# Fitting a helical minibinder to an RCK N-terminal domain

A protein surface that mixes exposed hydrocarbon with charged and amide groups poses a double problem: a binder must cover the nonpolar atoms while leaving the polar ones either paired or in water. The site studied here, on an RCK N-terminal domain-containing protein from Chloroflexota, was such a surface.

Target sequence: MNVLAIGSKITIKRICNEIIDKVETINLVDYTNNNFLNWDSLHSNKIQFYSGDIQKIETLIKSNLDNTDIVIVHARNDIESLFIAQKSKINTNMSVFVILEDLSVAEIFESIGFIILDSHNLKITKINNKLGN

Starting 85-residue minibinder: MSKLEELVKELIEIAEDSKELRNLARKLLKVVDEAGKRGDTEIYKKAARILYEFAEILYENNPDDERARKLYDDSKEEVEEIEEQ

The two are predicted to dock like this:
């Protein structure tokens, strides 16, 4: 399985550390490569880093979105995360995970085909279930 | 008609090029209308913060659009006014 992780928050780093042995690739993208400077623990031939405007589909495509099975989003705020998640869902076989800071936001928007993760109680097992492990 | 409801309607009009943003904004409009009818000030305050986050995205994607800039400024003011309560 190929993973695209969008954002550079600690939650994304924790998820990548947990799943790296269970996936084929992890592509990481955020606004700037500077956001990944302290990610030395993720040095692997499975990992590639990208930068660009993550709100633009072109940036996500350059980060291998077309060949991605699982998308994980944690952006600056919950609305940006939901916005990016909607753009990322380019086919029905893709699983899209959205990390939210405020779960009442999910309630307001009635999550549309996304799997919600609580930033404050991160249940990575939901991702493991999609990996078939 | 509430100021917040007016601002969300402006968001929907300005976001003509983003189906994703319009979809989210329409859901927000429904929440604002319902919160206004119930007098639910906590939901109303949360919706104001959400509008400001939408306006930020719209302005960042359309930095030369005066309507987007105005909406961003107006939504910031609305959040500040509502959160003083």
């Amino acid at each position: 399985m190929n993973v695209l992780a969008i954002g550079s928050k600690i939650t994304i780093k924790r998820i990548c550390n947990e799943i790296i042995d269970k996936v084929e690739t992890i592509n990481l993208v955020d606004y700037t490569n500077n956001n990944f400077l302290n990610w030395d623990s993720l040095h692997s031939n499975k990992i590639q880093f990208y930068s660009g405007d993550i709100q633009k589909i072109e940036t996500l495509i350059k980060s291998n979105l077309d060949n991605t099975d699982i998308v994980i989003v944690h952006a600056r705020n919950d609305i940006e995360s939901l916005f990016i998640a909607q753009k990322s869902k380019i086919n029905t076989n893709m699983s899209v995970f959205v990390i939210l800071e405020d779960l009442s936001v999910a309630e307001i928007f009635e999550s549309i085909g996304f799997i919600i993760l609580d930033s404050h109680n991160l249940k990575i097992t939901k991702i493991n279930n999609k990996l078939g492990n | 008609m509430s100021k917040l409801e007016e601002l969300v309607k402006e968001l929907i009009e300005i976001a003509e090029d983003s189906k994703e943003l319009r979809n989210l904004a329409r859901k927000l409009l429904k929440v604002v209308d319902e919160a206004g009818k119930r007098g639910d000030t906590e939901i109303y305050k949360k919706a104001a913060r959400i509008l400001y986050e939408f306006a930020e995205i719209l302005y960042e994607n359309n930095p030369d659009d005066e309507r987007a800039r105005k909406l961003y400024d107006d939504s910031k003011e609305e959040v500040e006014e509502i959160e003083e309560q």

Every structure and every verdict on binding came from computation, not measurement.

Binder helices 2 and 3 lay across the target's Ile79, Leu82, Phe83, Ile108 and Phe109, a patch bordered by polar side chains. Each mutant was compared with its parent, the best design at that point.

## L24M, V31A and E53D

Binder Leu24 touched target Leu82, Gln86 and Phe109, Val31 met target Ile108, and Glu53 lay against target Asn77 and Ile79. Per the model, L24M, V31A and E53D together probably raised affinity, and this mutant became the parent. Met24 additionally reached target Ile79 and Phe83, while Ala31 and Asp53 kept their predecessors' partners. Flexible methionine may have fitted the patch better, although its contribution was not isolated.

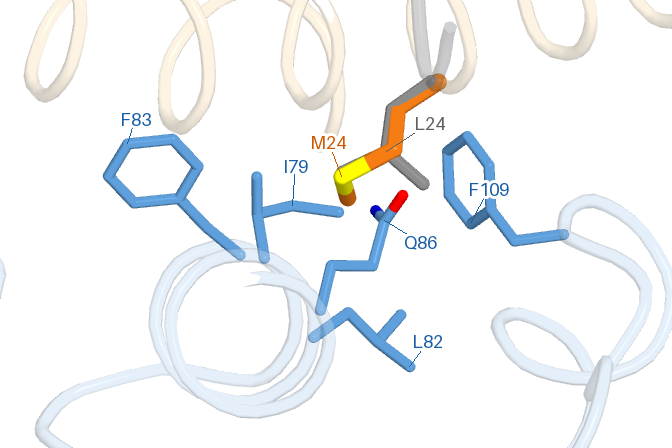
L24M, with the old side chain gray, the new one orange, and target Ile79, Leu82, Phe83, Gln86 and Phe109 blue. Each close-up shows one of several predicted models, with close polar atoms joined by dashes; some don't hold up in repeat predictions, and the text doesn't count them.

## N61Y

Binder Asn61, on helix 3, hydrogen-bonded to target Gln55. The prediction flagged N61Y as probably looser than the parent, which was retained. Tyrosine rested against target Lys56 instead, apparently a poor exchange for the hydrogen bond.

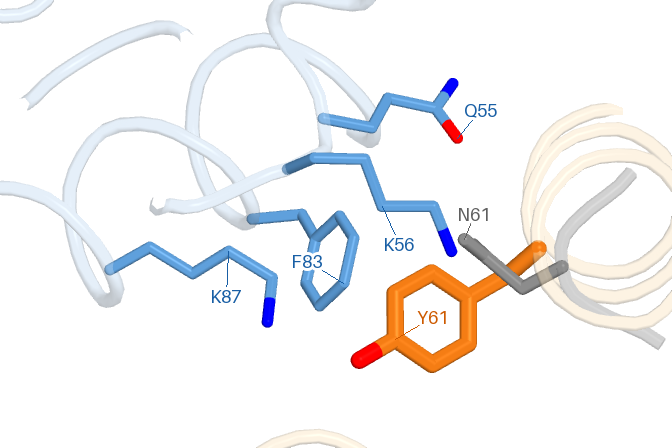
N61Y beside target Gln55 and Lys56.

## S18E, M24E and A31S

The binder's loop residue Ser18 grazed target Phe83, Met24 covered the nonpolar patch, and Ala31 touched target Ile108. If S18E, M24E and A31S were made, binding was expected to be severely compromised, so the parent stood. No reliable pose emerged, plausibly because Glu24 brought a charge onto hydrocarbon.

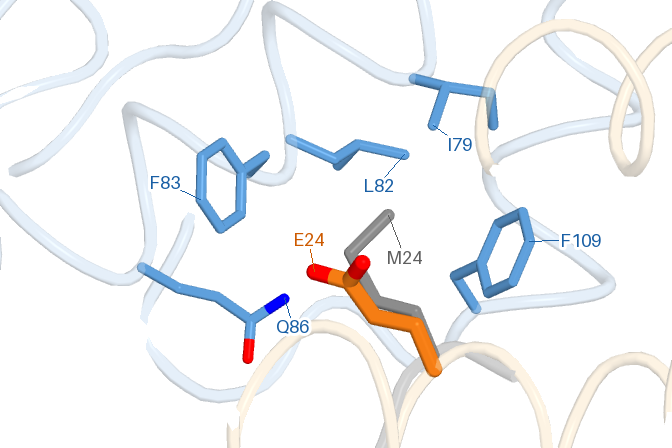
M24E laid onto the parent's pose, near target Ile79, Phe83 and Phe109.

## E60M and N61D

E60M and N61D altered the binder's Glu60, salt-bridged to target Arg76, and Asn61, hydrogen-bonded to target Gln55. The pair hurt predicted binding and was dropped. Met60 found no lasting partner and Asp61 only brushed Gln55, suggesting that at least one of these polar links mattered.

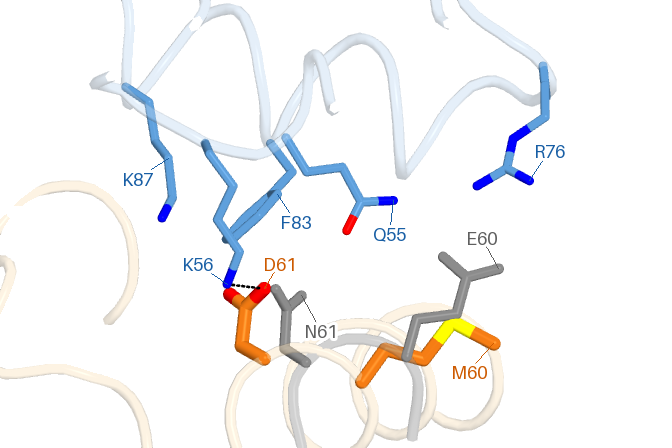
E60M and N61D near target Gln55, Lys56 and Arg76.

## A31L, K46R and F54Y

Binder Ala31 touched target Ile108, Lys46 bonded to target Asp102 and Ser104, and Phe54 lay on target Ile79 and Phe109. According to the model, A31L, K46R and F54Y probably lowered affinity sharply, and they were discarded. The mutant could not be placed with confidence. All three side chains grew, so crowding was a possible cause.

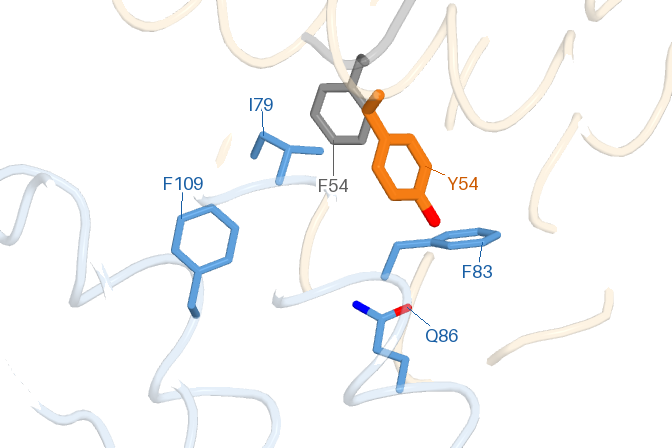
F54Y near target Ile79, Phe83 and Phe109.

## M24E

Binder Met24 contacted target Ile79, Leu82, Phe83, Gln86 and Phe109. M24E alone was flagged in the calculation as probably far looser than the parent, and was rejected. No dependable pose remained, likely reflecting the cost of stripping water from a carboxylate in nonpolar surroundings. This mutation could by itself account for the earlier result with S18E and A31S.

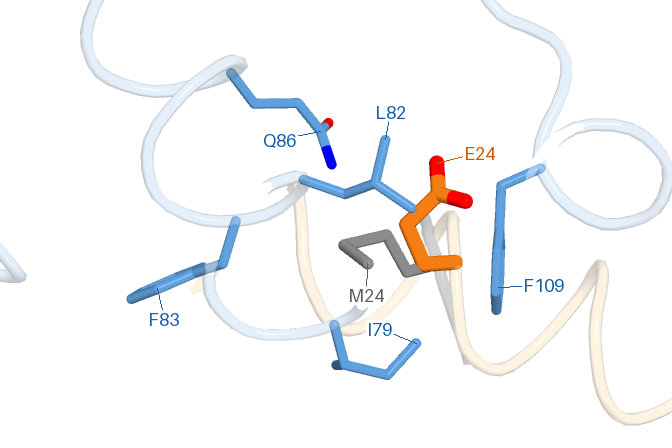
M24E superposed on the parent's pose, among target Ile79, Leu82, Phe83 and Phe109.

## M24R, K46F and F54E

The binder's Met24 and Phe54 shared target Ile79 and Phe109, while Lys46 formed a salt bridge with target Asp102. With M24R, K46F and F54E, binding was predicted to suffer greatly, and the parent was kept. The pose became uncertain. Two charges facing the patch and the removal of the lysine's charge could all have contributed.

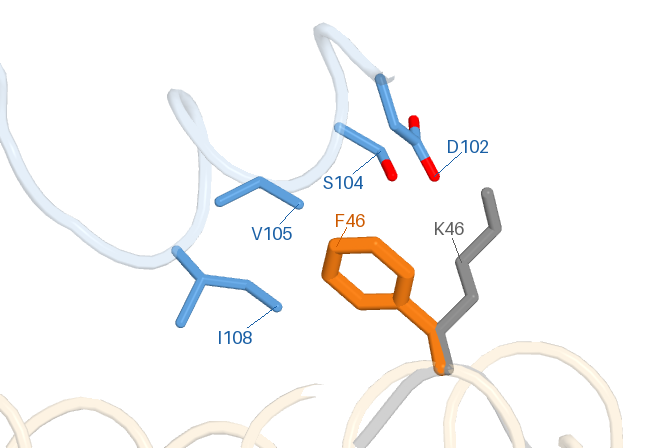
K46F laid onto the parent's pose, near target Asp102 and Ser104.

## D53Y

D53Y concerned binder Asp53, which leaned on target Asn77 and Ile79. It left modelled binding about the same and was not adopted. Tyrosine kept both contacts, suggesting a position with spare room and little need for charge.

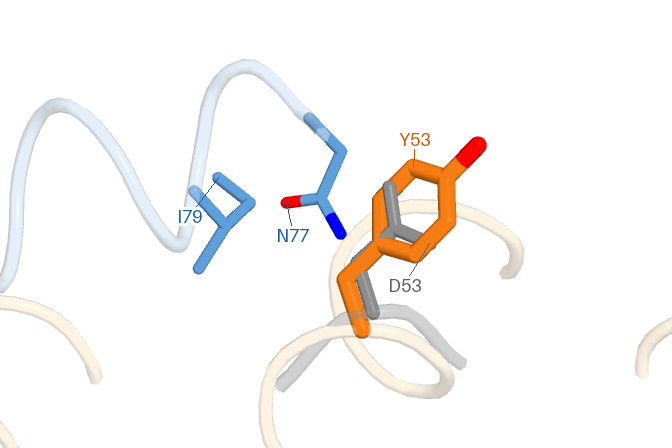
D53Y beside target Asn77 and Ile79.

## M24I and F54Y

Binder Met24 and Phe54 converged on target Ile79 and Phe109. Per the model, M24I with F54Y probably reduced affinity greatly, leaving the parent in place. No trustworthy pose was found. Isoleucine's β-branch or tyrosine's hydroxyl may have fitted badly, but their effects were not separated.

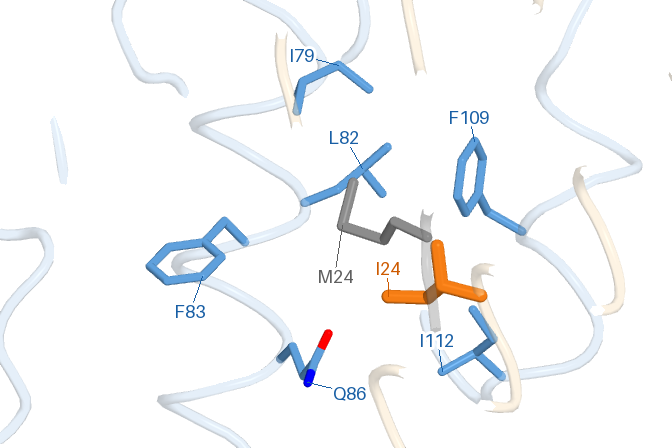
M24I among target Ile79, Leu82, Phe83 and Phe109.

## K27A and E77K

Binder Lys27 touched target Phe109, whereas Glu77, on binder helix 4, had no stable contact with the target. K27A with E77K was computed to be probably tighter and became the parent. Ala27 met target Phe109 and Ile112, and Lys77 remained unengaged. Binder Arg38 gained a salt bridge to target Glu107, which also came near binder Asp40's like charge, and binder Ile43 reached target Ser104. Meanwhile, binder Lys46 lost its hydrogen bond to Ser104, and binder Ile50 and Asp53 left target Ile79. Trimming the lysine may have let the helices resettle, although E77K could have acted through overall charge.

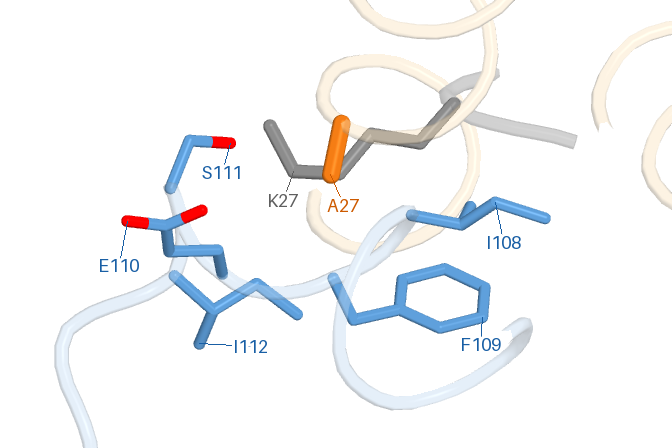
K27A near target Phe109 and Ile112.

## R38K, I43M and A47L

Binder Arg38 paired with target Glu107, Ile43 touched target Ser104, Glu107 and Ile108, and Ala47 skimmed Ile108. Were R38K, I43M and A47L introduced, modelled binding would probably be impaired, so none was kept. Lys38 lost the salt bridge, and Met43 and Leu47 only grazed Ile108. The preceding contact shifts largely reversed, suggesting that the new side chains could not support that arrangement.

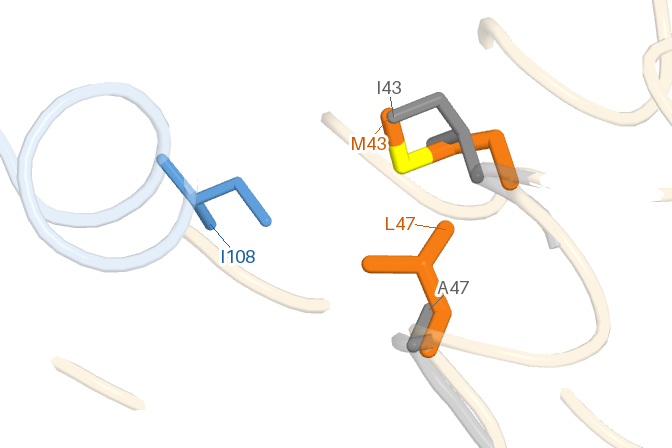
I43M and A47L near target Ile108, with the parent laid onto the new pose.

## F54A

F54A removed the binder's aromatic ring that rested on target Ile79 and Phe109. It helped predicted binding and was carried forward. Ala54 scarcely reached Ile79, but binder Lys46 regained its hydrogen bond to target Ser104, Ile50 returned to Ile79, and Asp53 met target Asn77. The binder's contacts with target Glu107 from Arg38 and Asp40 vanished, as did Ala27's with target Ile112. The ring may have kept helix 3 from seating well, despite making contacts of its own.

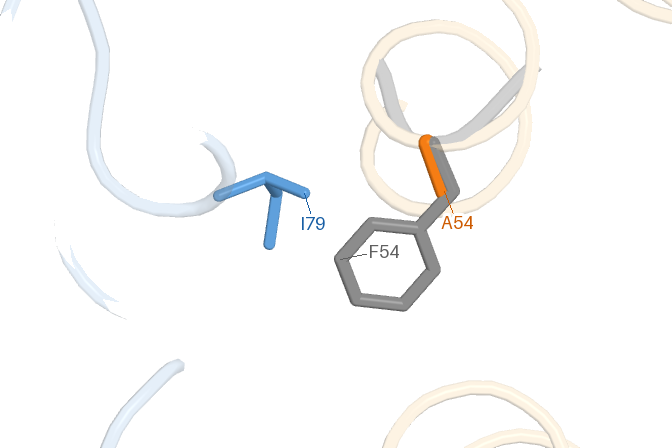
F54A beside target Ile79, with the parent laid onto the new pose.

## M24Y, A31L and N61Y

Binder Met24 occupied the patch, Ala31 faced target Ile108, and Asn61 now hydrogen-bonded to target Gln55 and Lys56. The model indicated that M24Y, A31L and N61Y probably lowered affinity steeply, and they were set aside. No convincing pose resulted. Added bulk on helix 2 may have compounded the penalty already seen for N61Y.

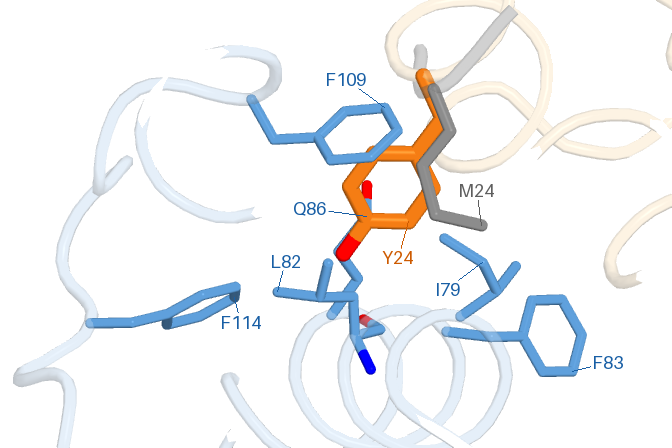
M24Y laid onto the parent's pose, near target Leu82, Phe83 and Phe109.

## E20Y

Binder Glu20 lay along target Phe83, Gln86 and Lys87, with a backbone hydrogen bond to Gln86 and a salt bridge to Lys87. The prediction marked E20Y as probably much looser, and the parent remained. Tyrosine touched the same residues but lost both polar links, and binder Asn23 lost its hydrogen bond to Gln86. The ring may have disturbed this whole polar cluster.

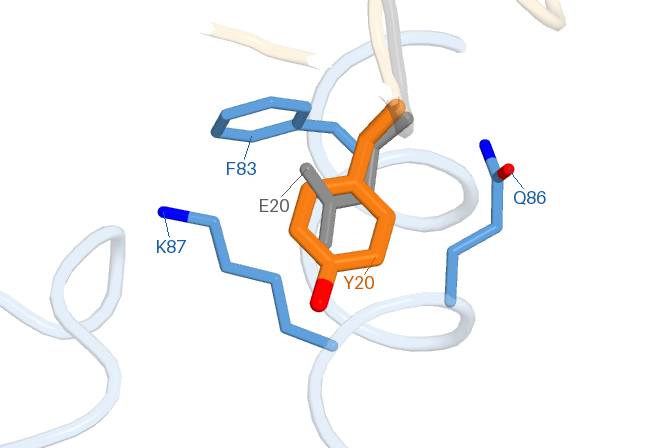
E20Y against target Phe83, Gln86 and Lys87.

## E20V, K46Q and I50L

Binder Glu20 and Lys46 formed salt bridges with target Lys87 and Asp102, respectively, and Ile50 touched target Ile79 and Phe109. If E20V, K46Q and I50L were made, binding was expected to weaken, so they were not retained. Both bridges disappeared, as did binder Asn23's bond to target Gln86. Gln46 hydrogen-bonded to target Asp102 and Ser104, and Leu50 added target Val105, but these contacts apparently did not compensate.

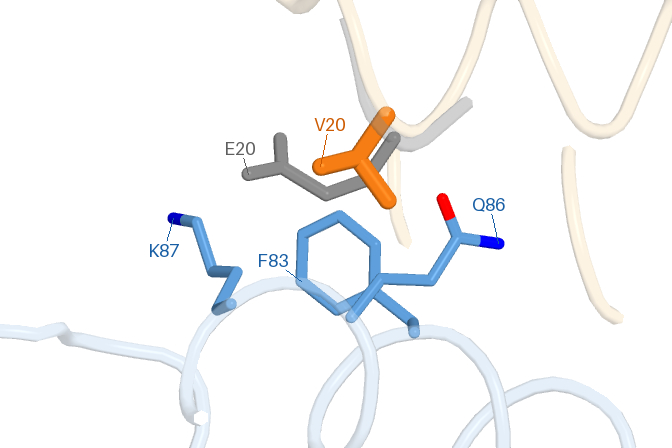
E20V beside target Phe83, Gln86 and Lys87.

## L21V, K46H and I50F

L21V, K46H and I50F replaced binder residues that contacted, respectively, target Phe83; Asp102 and Ser104; and Ile79 and Phe109. The combination badly hurt predicted binding and was abandoned. Without a credible pose the cause stayed unresolved, though lost charge pairing and crowding by Phe50 were candidates.

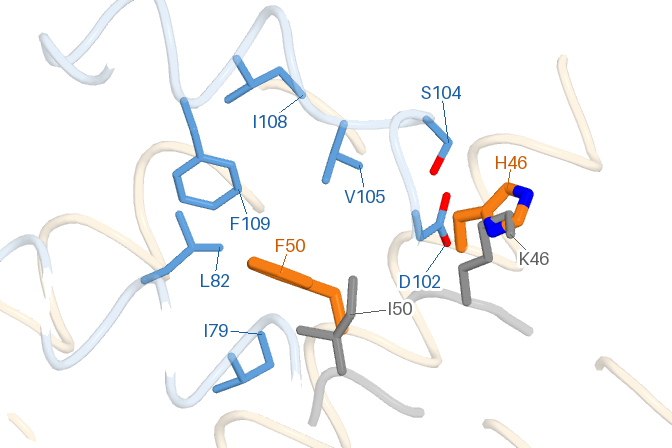
I50F and K46H near target Ile79, Asp102, Ser104 and Phe109.

## L21K and N23S

Binder Leu21 covered target Phe83, and Asn23 hydrogen-bonded to target Gln86. Per the model, L21K with N23S probably cut affinity severely, and the parent stood. The mutant had no well-defined placement. Lysine may have been a poor cover for the ring, or serine too short for the bond.

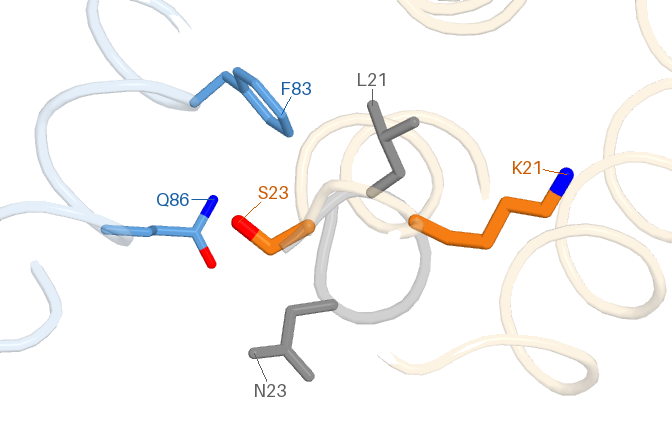
L21K and N23S laid onto the parent's pose, near target Phe83 and Gln86.

## E20A, A27I and E56R

Binder Glu20 engaged target Phe83, Gln86 and Lys87, Ala27 touched target Phe109, and Glu56 skirted target Arg76 and Asn77. E20A, A27I and E56R together were computed to be probably indistinguishable from the parent, which was kept. Ala20 lost the glutamate's polar links, Ile27 added target Ile108 and Ile112, and Arg56 approached the like charge of Arg76. Gains may have offset losses. Alternatively, the salt bridge may have mattered less than binder Asn23's hydrogen bond, which survived here but not in the Tyr20 or Val20 mutants.

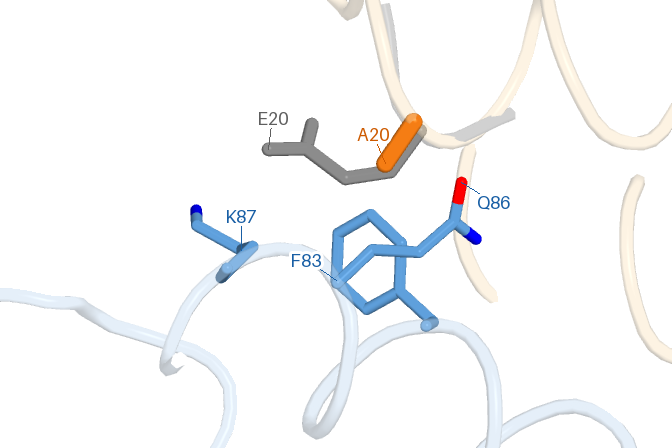
E20A beside target Phe83, Gln86 and Lys87.

## The design carrying L24M, K27A, V31A, E53D, F54A and E77K

The best design was the parent established by F54A. It was predicted to bind far better than the starting design, with a confidently modelled interface.

Final sequence: MSKLEELVKELIEIAEDSKELRNMARALLKAVDEAGKRGDTEIYKKAARILYDAAEILYENNPDDERARKLYDDSKKEVEEIEEQ

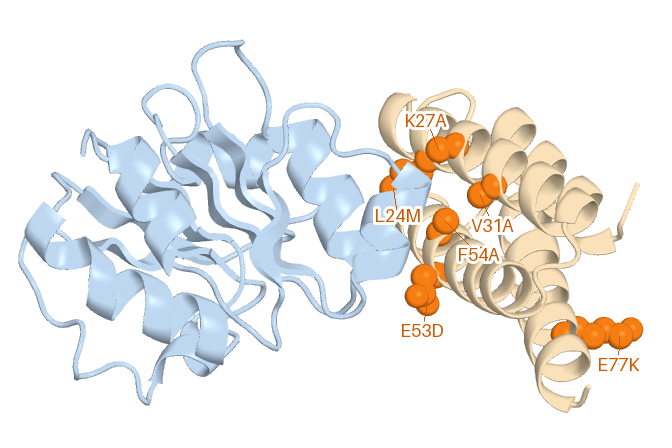
The final complex, with the target pale blue, the binder pale orange and side chains that differ from the start as orange spheres.

The predictions favored a nonpolar center, with the binder's flexible Met24 on target Ile79, Leu82, Phe83 and Phe109, supported by binder Leu21, Ile50 and Ile57. Alanine suited binder positions 27, 31 and 54, although only F54A was tested alone, and position 53 accepted either aspartate or tyrosine.

Around this center they favored matched polar partners: binder Asn23 with target Gln86, Lys46 with target Asp102 and Ser104, Glu60 with target Arg76, and Asn61 with target Gln55 and Lys56. Binder Glu20 paired with target Lys87, though alanine was tolerated there in one combination. The clearest things to avoid were a negative charge at binder position 24 and tyrosine at 20 or 61. Combined mutants also argued, less directly, against leucine at 31, phenylalanine at 50, tyrosine or glutamate at 54, and replacing Leu21 or Lys46.